Mutating a nanobody against a Halobacillus histidine kinase

The target is a histidine kinase from Halobacillus, possibly a single domain of it: MKETMKTPAGEIIHMYETMLHDLSYDLHERYSHLLTGLLHQLEQEGGSSKSALLLTHIIDDMRSKSNESTPLSLAERGAIPAIKQFSKEIENRFGVTVRLLTERGTFYMDSRILFRMVQQTILLIVEKADTNAIDIHIKEESVSFQFLSPHEQMDVDEKGFLRFIQKRTGMELKIESRSGQWFWIYLKKRGYEGDFHRDR

The starting nanobody, numbered sequentially along its chain: QVQLVEYGGGSVQAGGYLRLSCVASGSIFSFNIMGWYRQAPGKERELVASILRFGATLYADSVKGRFTISRDNAKNTVYLQMNSLKPEDTAVYYCAAIRAEEEVKEYWGQGTQVTVSS

Here is the predicted structure of the unmutated complex.
Amino acid sequence: MKETMKTPAGEIIHMYETMLHDLSYDLHERYSHLLTGLLHQLEQEGGSSKSALLLTHIIDDMRSKSNESTPLSLAERGAIPAIKQFSKEIENRFGVTVRLLTERGTFYMDSRILFRMVQQTILLIVEKADTNAIDIHIKEESVSFQFLSPHEQMDVDEKGFLRFIQKRTGMELKIESRSGQWFWIYLKKRGYEGDFHRDR
Amino acid sequence: QVQLVEYGGGSVQAGGYLRLSCVASGSIFSFNIMGWYRQAPGKERELVASILRFGATLYADSVKGRFTISRDNAKNTVYLQMNSLKPEDTAVYYCAAIRAEEEVKEYWGQGTQVTVSS
């Protein structure tokens, strides 16, 4: 039996995204700053250097975990800087180069939705494609991902994450390949049938 | 209208080398991917090498280390440097290009014969 994914599951996804953002914010703004202030106070009062070193390690570890989950730049500067920051971490950890091309205009949905869509799609490609590069093109009403894979066939959407995103956002999803080696994932704002007009 | 034309095919002794090129005429668009495919008599067409617009490449295992694909986006041209040629490399080599916007459009050349003698 399937629940409708547009109402209760959509509420749950937005709750989780809000909780992840709030956790990342708390790690960076609340707890990291409190611990950094404590470190400063310990150093001024001649506290134990072992305690200061441990505290420094805890602060660094908290900052790393926060950036892996949701970069602070998402809250401060929006999705594109956050995607760039996440992409650099992907390249460092997995050796996968992410090339991001953007066009004028802001993506039509909330920045957190765009970031999470791109983040999850990158993670799926890294997990499934055995690729060393992903080309991403973000337009005002669409996002596309292109990559080459040595695998003749693969199902990057085996667990339905992209289908789930499609249902929650209402975007049109296309997944295509050619000759078994080039792969294209395309998400586009769903169009109108009776009232179509061109951009300027 | 888009036409892909292959150059550089021919006959060569085993251990030799050839350089193929493929020029896309009639296009003002840059292609997302260009590539080389080959088909030997009685066999299915297979990928030899492909290259994305910004340089990422993929090679068939049988040619890895011997063949190098490259492209010149300003000239809409893709190249295949084929070194250490073997009789098994004998085939018709086809150039292909793909443009993907809202739809995927695929273009093919007529093919050029490569023959490698023992």
């Amino acid at each position: 039996m399937k629940e409708t994914m547009k109402t209760p599951a959509g509420e749950i996804i937005h709750m989780y995204e809000t909780m992840l953002h709030d956790l990342s914010y708390d790690l960076h703004e609340r707890y990291s700053h409190l611990l950094t202030g404590l470190l400063h106070q310990l150093e001024q009062e001649g506290g134990s250097s072992k305690s200061a070193l441990l505290l420094t390690h805890i602060i660094d570890d908290m900052r790393s975990k926060s950036n892996e989950s949701t970069p602070l730049s998402l809250a401060e500067r929006g999705a594109i800087p956050a995607i760039k920051q996440f992409s650099k971490e992907i390249e460092n950890r997995f050796g996968v180069t992410v090339r991001l091309l953007t066009e004028r205009g802001t993506f039509y949905m909330d920045s957190r939705i765009l970031f999470r869509m791109v983040q999850q799609t990158i993670l799926l490609i890294v997990e499934k494609a055995d690729t060393n590069a992903i080309d991403i093109h973000i337009k005002e009403e669409s996002v596309s991902f292109q990559f080459l894979s040595p695998h003749e066939q693969m199902d990057v959407d085996e667990k339905g994450f992209l289908r789930f995103i499609q249902k929650r956002t209402g975007m049109e999803l296309k997944i295509e390949s050619r000759s078994g080696q080039w792969f294209w994932i395309y998400l586009k704002k769903r169009g109108y049938e009776g009232d179509f007009h061109r951009d300027r | 209208q888009v036409q892909l034309v292959e150059y550089g095919g021919g006959s060569v002794q085993a251990g030799g080398y050839l350089r193929l090129s493929c020029v896309a005429s009639g296009s003002i668009f840059s292609f997302n991917i260009m590539g080389w495919y080959r088909q030997a008599p009685g066999k299915e067409r297979e990928l030899v090498a492909s290259i994305l617009r910004f340089g990422a490449t993929l090679y068939a295992d049988s040619v890895k280390g011997r063949f190098t694909i490259s492209r010149d986006n300003a000239k809409n041209t893709v190249y295949l440097q084929m070194n250490s040629l073997k009789p098994e490399d004998t085939a018709v080599y086809y150039c292909a290009a793909i443009r993907a916007e809202e739809e995927v459009k695929e273009y093919w050349g007529q093919g050029t014969q490569v023959t490698v003698s023992s």

Every structure and outcome here comes from computational prediction, not from measurement.

1. Binder Val104, in CDR3, rests against target Arg178, Trp182 and Trp184. The mutation p.Val104Phe would impair recognition of the target: true? Result: True, predicted recognition falls sharply, and the binder cannot be placed reliably. A phenyl ring is probably too bulky for the space beside these tryptophans.

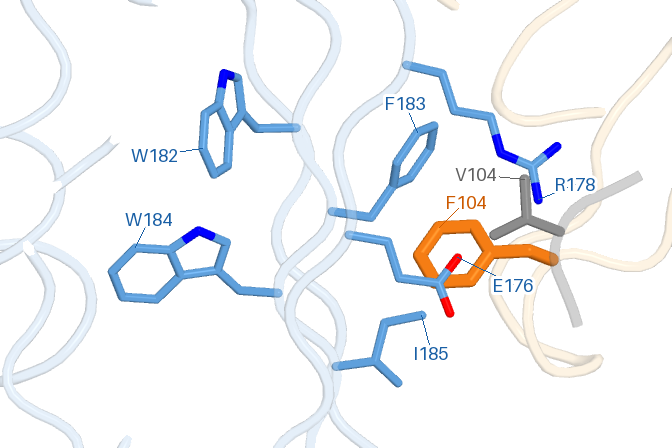
The p.Val104Phe site with target Arg178, Trp182 and Trp184; close-ups show old side chains in gray, new ones in orange and target residues in blue. Throughout, dashed lines are the polar contacts of just the one model drawn; the description keeps to bonds found in a majority of the models.

2. In CDR1, binder Asn32 hydrogen-bonds to target Gln146. Is p.Asn32Tyr likely to strengthen binding? Result: No, it is predicted to weaken it. Tyr32 finds no lasting partner, and the binder shifts, with its Ile33 leaving target Trp182 for Leu148 and Gln181. The short amide probably fits Gln146 in a way the long ring cannot.

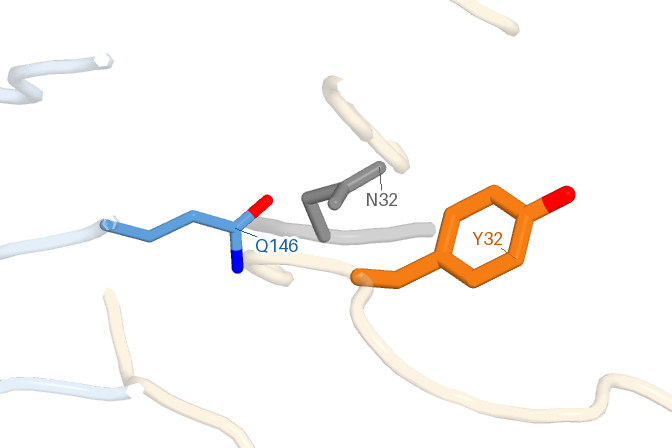
The p.Asn32Tyr mutation with target Gln146.

3. Binder Glu106, in CDR3, forms a salt bridge with target Arg178. Would p.Glu106Arg compromise the binder's hold? Result: Yes, the modelled hold loosens. Arg106 still lies against Arg178, so repulsion between neighbouring positive charges is the likely cause.

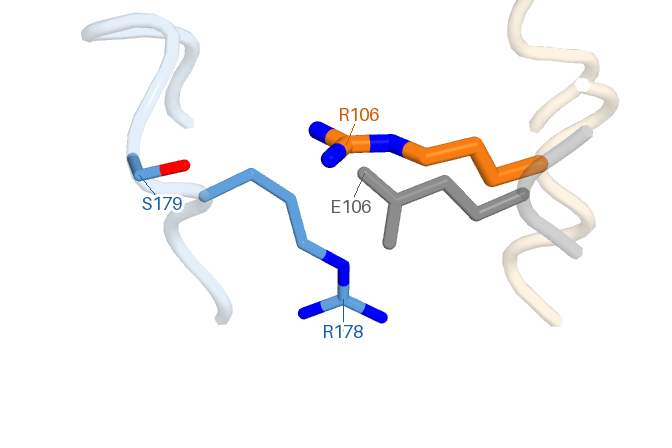
The p.Glu106Arg mutation with target Arg178 and Ser179.

4. Binder Thr57, in CDR2, grazes target Leu148, while Ala100, in CDR3, sits against target Trp182 and Trp184. How does p.Thr57Lys with p.Ala100Tyr stack up against the best design so far? Result: Far behind in predicted binding, with no dependable docking. Tyrosine may crowd the tryptophans, but this round cannot separate the two mutations.

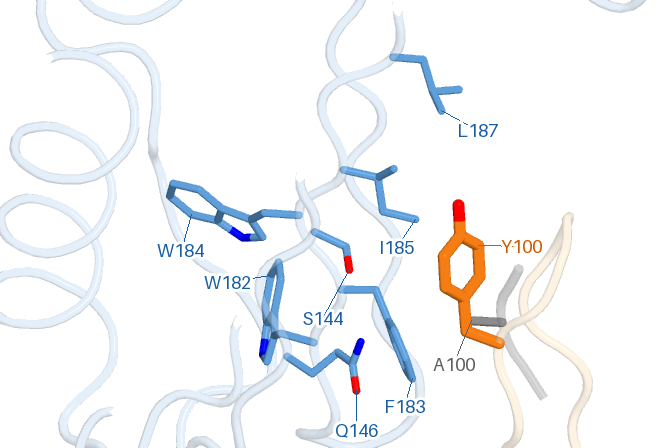
The p.Ala100Tyr mutation with target Gln146, Trp182 and Trp184.

5. Binder Ala56, in CDR2, lightly brushes target Asn132, Ala133 and Leu148. Does p.Ala56Arg bind more tightly or more loosely than the best design so far? Result: Much more loosely, by prediction, and its placement is uncertain. Light contact need not mean spare room: arginine may be too long here, and its charge may sit badly near target Arg99.

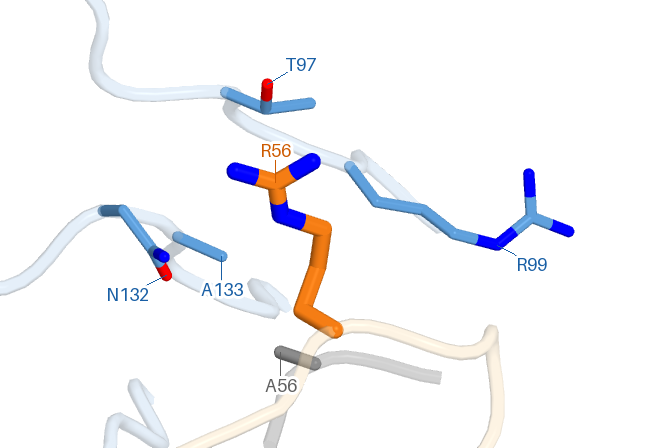
The p.Ala56Arg mutation with target Arg99, Asn132 and Ala133.

6. Binder Leu58, in CDR2, covers target Leu148, Ser149, Pro150 and Gln181. Could p.Leu58Pro cost the binder some grip? Result: Yes, the predicted grip loosens greatly, and no convincing complex emerges. Proline lacks both leucine's reach and a backbone NH, so it probably gives up packing and may distort the binder's strand.

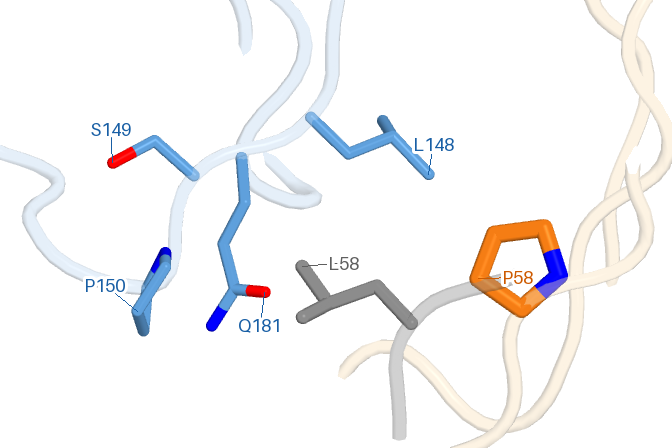
The p.Leu58Pro mutation with target Leu148, Ser149, Pro150 and Gln181.

7. Binder Phe54, in CDR2, leans on target Arg99; binder Arg53 (CDR2) and Lys105 (CDR3) have no consistent partners. Together, p.Arg53Leu, p.Phe54Leu and p.Lys105Thr would impair recognition: true? Result: Not true; predicted recognition improves, and all three are carried forward. Leu54 touches target Arg99, Leu101 and Asp135, and its backbone hydrogen-bonds to Arg99. Leu53 and Thr105 stay unengaged, and binder Glu106 loses its salt bridge. Leucine may fit better, or shedding positive charges may suit a surface rich in arginine and lysine; no single mutation can take the credit.

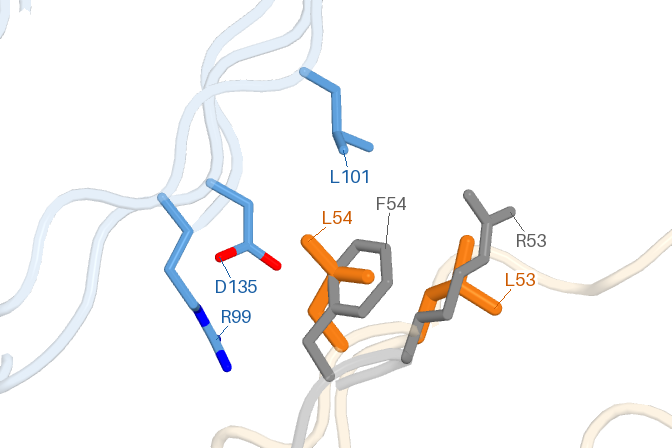
The p.Phe54Leu and p.Arg53Leu mutations with target Arg99, Leu101 and Asp135.

8. Binder Ile98, in CDR3, lies against target Arg178 and Trp182. Binder Gly55 (CDR2) just reaches target Arg99, and Glu103 (CDR3) target Lys174. Are p.Gly55Leu, p.Ile98Ser and p.Glu103Lys together likely to strengthen binding? Result: No, predicted binding is far weaker, with no trustworthy arrangement. Any could be responsible: leucine may strain a turn, serine removes hydrophobic surface, and lysine brings positive charge toward Lys174.

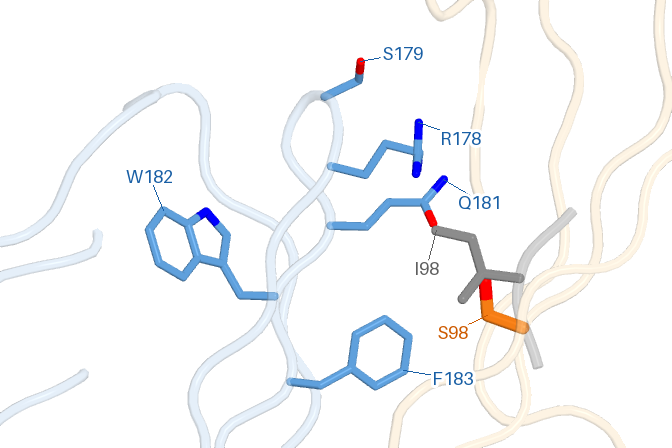
The p.Ile98Ser mutation with target Arg178 and Trp182.

9. Binder Ala56 now skims target Arg99, Ala133 and Leu148, and binder Val104 still meets target Arg178, Trp182 and Trp184. Would p.Ala56Gly with p.Val104Pro compromise the hold? Result: Unlikely; the computed hold tightens, and both are kept. Pro104 retains valine's partners and adds target Glu176, while Gly56 remains in light contact. Binder Ile33 and Ser50 also reach target Leu148. Compact proline may steady CDR3, and glycine may let CDR2 settle closer, though neither is tested alone.

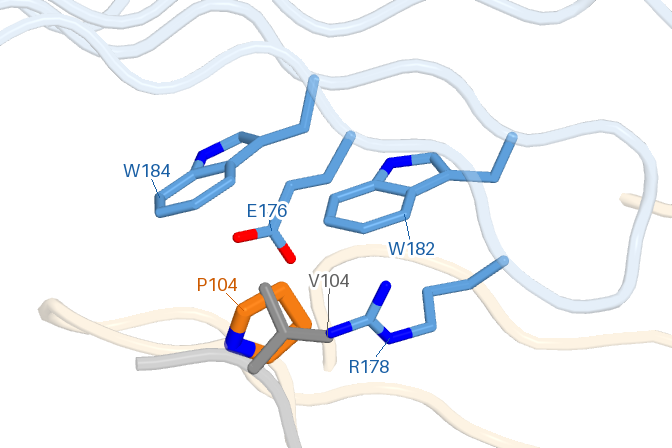
The p.Val104Pro mutation with target Glu176, Arg178, Trp182 and Trp184.

10. Binder Leu52, in CDR2, contacts target Asp135, Gln146 and Leu148, and Gly56 brushes target Asn132, Ala133 and Leu148. Binder Glu102, in CDR3, has a backbone hydrogen bond to target Lys174 and a salt bridge to Lys188. How does the variant with p.Leu52Val, p.Gly56Ile and p.Glu102Leu compare with the best design so far? Result: Far behind in predicted binding, without a credible docked position. Bulk at 56 is a suspect, as in round 5, but shortening Leu52 or losing the salt bridge could contribute.

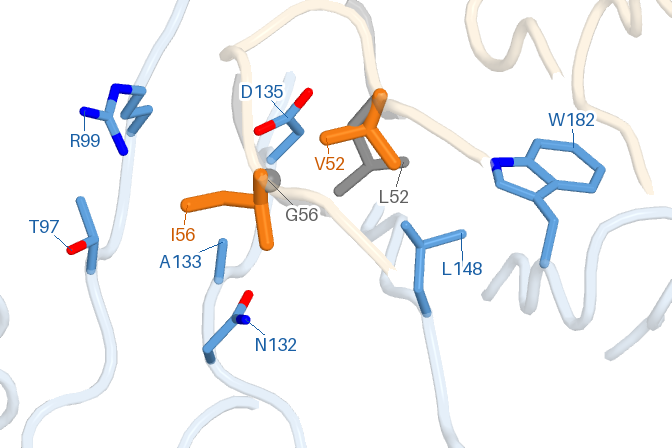
The p.Leu52Val and p.Gly56Ile mutations, laid onto the earlier design's pose, with target Asn132, Ala133, Asp135 and Leu148.

11. Binder Ile51, in CDR2, grazes target Leu148; Leu58 covers target Leu148, Ser149, Pro150 and Gln181; Ile98 meets target Arg178 and Trp182. With p.Ile51Asp, p.Leu58Ile and p.Ile98Thr, is binding tighter or looser than in the best design so far? Result: Far looser in the prediction, which leaves the binder's position unresolved. Aspartate may disturb the nanobody's core, while the other two reshape hydrophobic contacts; the blame cannot be divided.

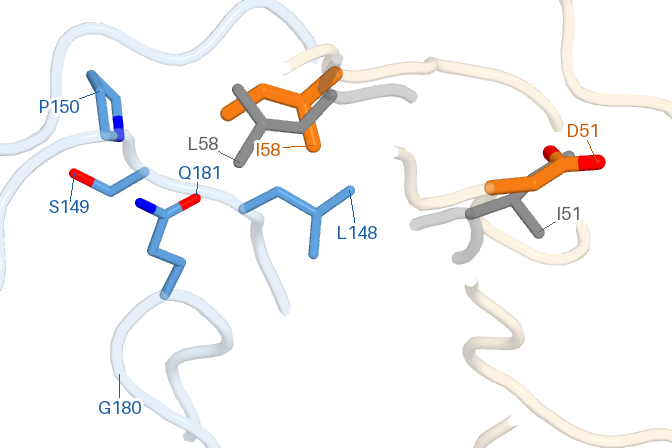
The p.Leu58Ile and p.Ile51Asp mutations with target Leu148, Pro150 and Gln181.

12. Binder Leu53 now makes faint contact with target Leu101, Asp135 and His137. Could p.Leu53Met cost some grip? Result: No, the predicted grip stays much as before, and Leu53 remains. Met53 settles against His137, but this contact apparently adds little.

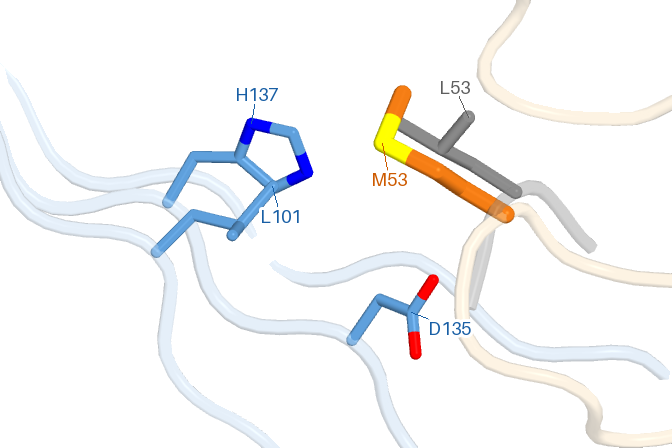
The p.Leu53Met mutation with target Leu101, Asp135 and His137.

13. Binder Ile33, in CDR1, presses against target Leu148, Gly180 and Trp182. The mutation p.Ile33Met would impair recognition: true? Result: Not true; recognition is predicted to improve, and Met33 is carried forward. It keeps Gly180 and Trp182 but lets go of Leu148, and binder Leu52 leaves target Gln146. These contacts do not explain the gain; perhaps the flexible, unbranched side chain sits more comfortably against the tryptophan.

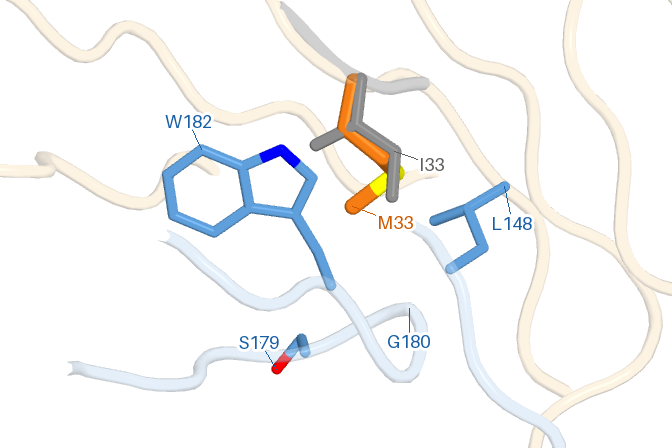
The p.Ile33Met mutation with target Leu148, Gly180 and Trp182.

14. Binder Leu54 touches target Arg99, Leu101 and Asp135, with backbone hydrogen bonds to Arg99 and Asp135; Thr57 skims target Asn132 and Leu148. Is p.Leu54Arg with p.Thr57Ile likely to strengthen binding? Result: No, the pair is predicted to be neutral and is not kept. Arg54 preserves the packing and the bond to Arg99, though not the bond to Asp135, and Ile57 stays peripheral. Arginine's hydrocarbon stem may stand in for leucine.

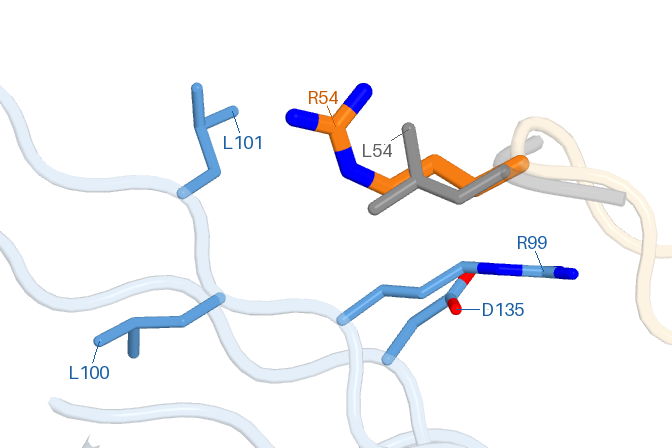
The p.Leu54Arg mutation with target Arg99, Leu101 and Asp135.

15. Binder Leu54 has those same partners, Gly55 brushes target Arg99, and Glu106 rests on target Arg178 while hydrogen-bonding to Ser179. Would p.Leu54Pro, p.Gly55His and p.Glu106Asn together compromise the hold? Result: Yes, the predicted hold is far weaker. Pro54 keeps only its packing against Arg99, His55 grazes target Thr97 and Ala133, and Asn106 scarcely reaches Arg178. Hydrogen bonds vanish in both CDR2 and CDR3, which probably explains the drop without singling out one mutation.

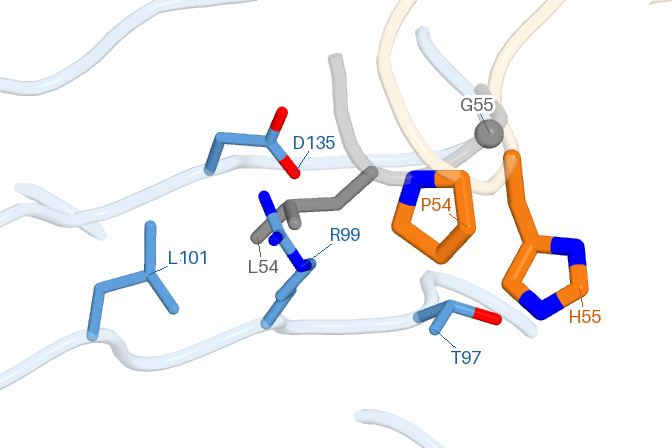
The p.Leu54Pro and p.Gly55His mutations with target Thr97, Arg99, Leu101 and Asp135.

16. Binder Thr57 lies just within reach of target Asn132 and Leu148. How does p.Thr57Met stack up against the best design so far? Result: Roughly level in predicted binding, so Thr57 stays. Met57 makes the same glancing contacts, suggesting that this side chain points mostly away from the target.

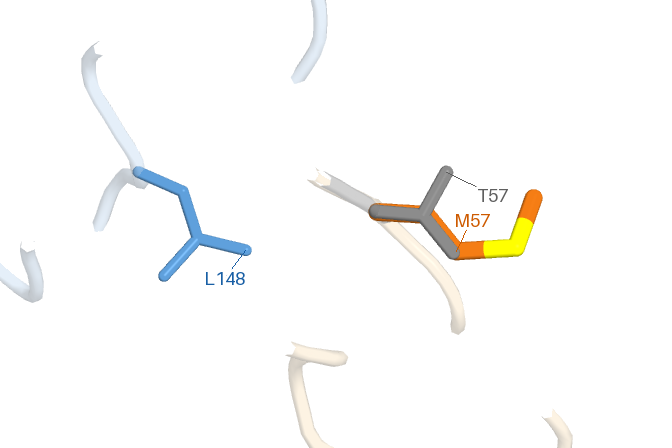
The p.Thr57Met mutation with target Leu148.

17. Binder Glu102 pairs with target Lys188 and hydrogen-bonds through its backbone to target Lys174. Does p.Glu102Val bind more tightly or more loosely than the best design so far? Result: Neither; it is expected to bind about as well, and Glu102 stays. Val102 gives up Lys188 but keeps the backbone bond, so the salt bridge appears dispensable.

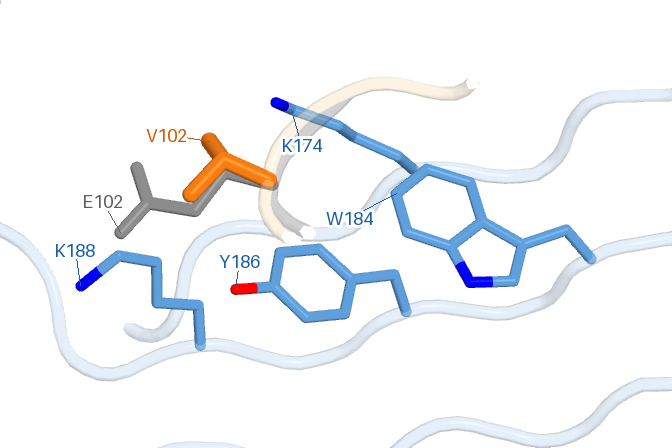
The p.Glu102Val mutation with target Lys174 and Lys188.

The best design overall comes from round 13 and carries p.Ile33Met, p.Arg53Leu, p.Phe54Leu, p.Ala56Gly, p.Val104Pro and p.Lys105Thr. It is predicted to bind far better than the starting nanobody, through a confidently modelled interface: QVQLVEYGGGSVQAGGYLRLSCVASGSIFSFNMMGWYRQAPGKERELVASILLLGGTLYADSVKGRFTISRDNAKNTVYLQMNSLKPEDTAVYYCAAIRAEEEPTEYWGQGTQVTVSS

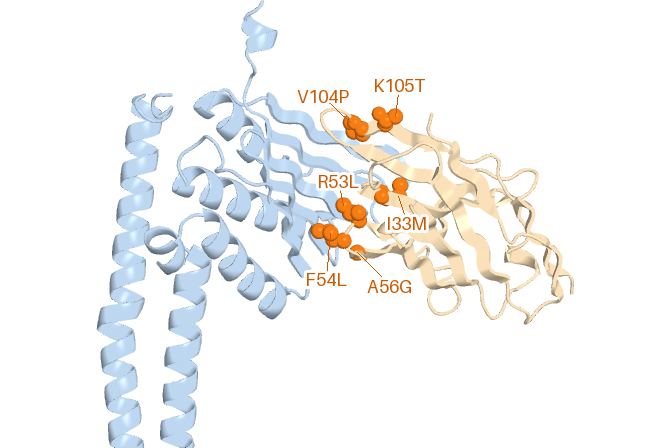
The final complex, with the target in pale blue, the binder in pale orange and side chains that differ from the start as orange spheres.

What, then, does this target want? Around its Arg178, Trp182 and Trp184, the predictions favor nonpolar side chains of modest size: binder Ile98, Ala100 and Pro104, with flexible Met33 against Trp182. Target Leu148 and its neighbours are covered by binder Leu52 and Leu58, while binder Tyr37 and Ser50 hydrogen-bond to the backbone of target Gly180. The favored design also keeps a short amide at 32 for target Gln146, a tiny residue at 56, and glutamate at 106 beside target Arg178 and Ser179. Binder Glu101 and Glu103 pair with target Lys139 and Lys174.

At binder positions 54 and 102, backbone hydrogen bonds may matter more than the exact side chain, and positions 53 and 57 tolerate some hydrophobic substitutions. The predictions disfavor large aromatic rings at 32 and 104, arginine at 56 and 106, and proline at 58. Bulk at 55 or 100, proline at 54 and polar residues at 51 or 98 also warrant caution, although each fared badly only alongside other mutations.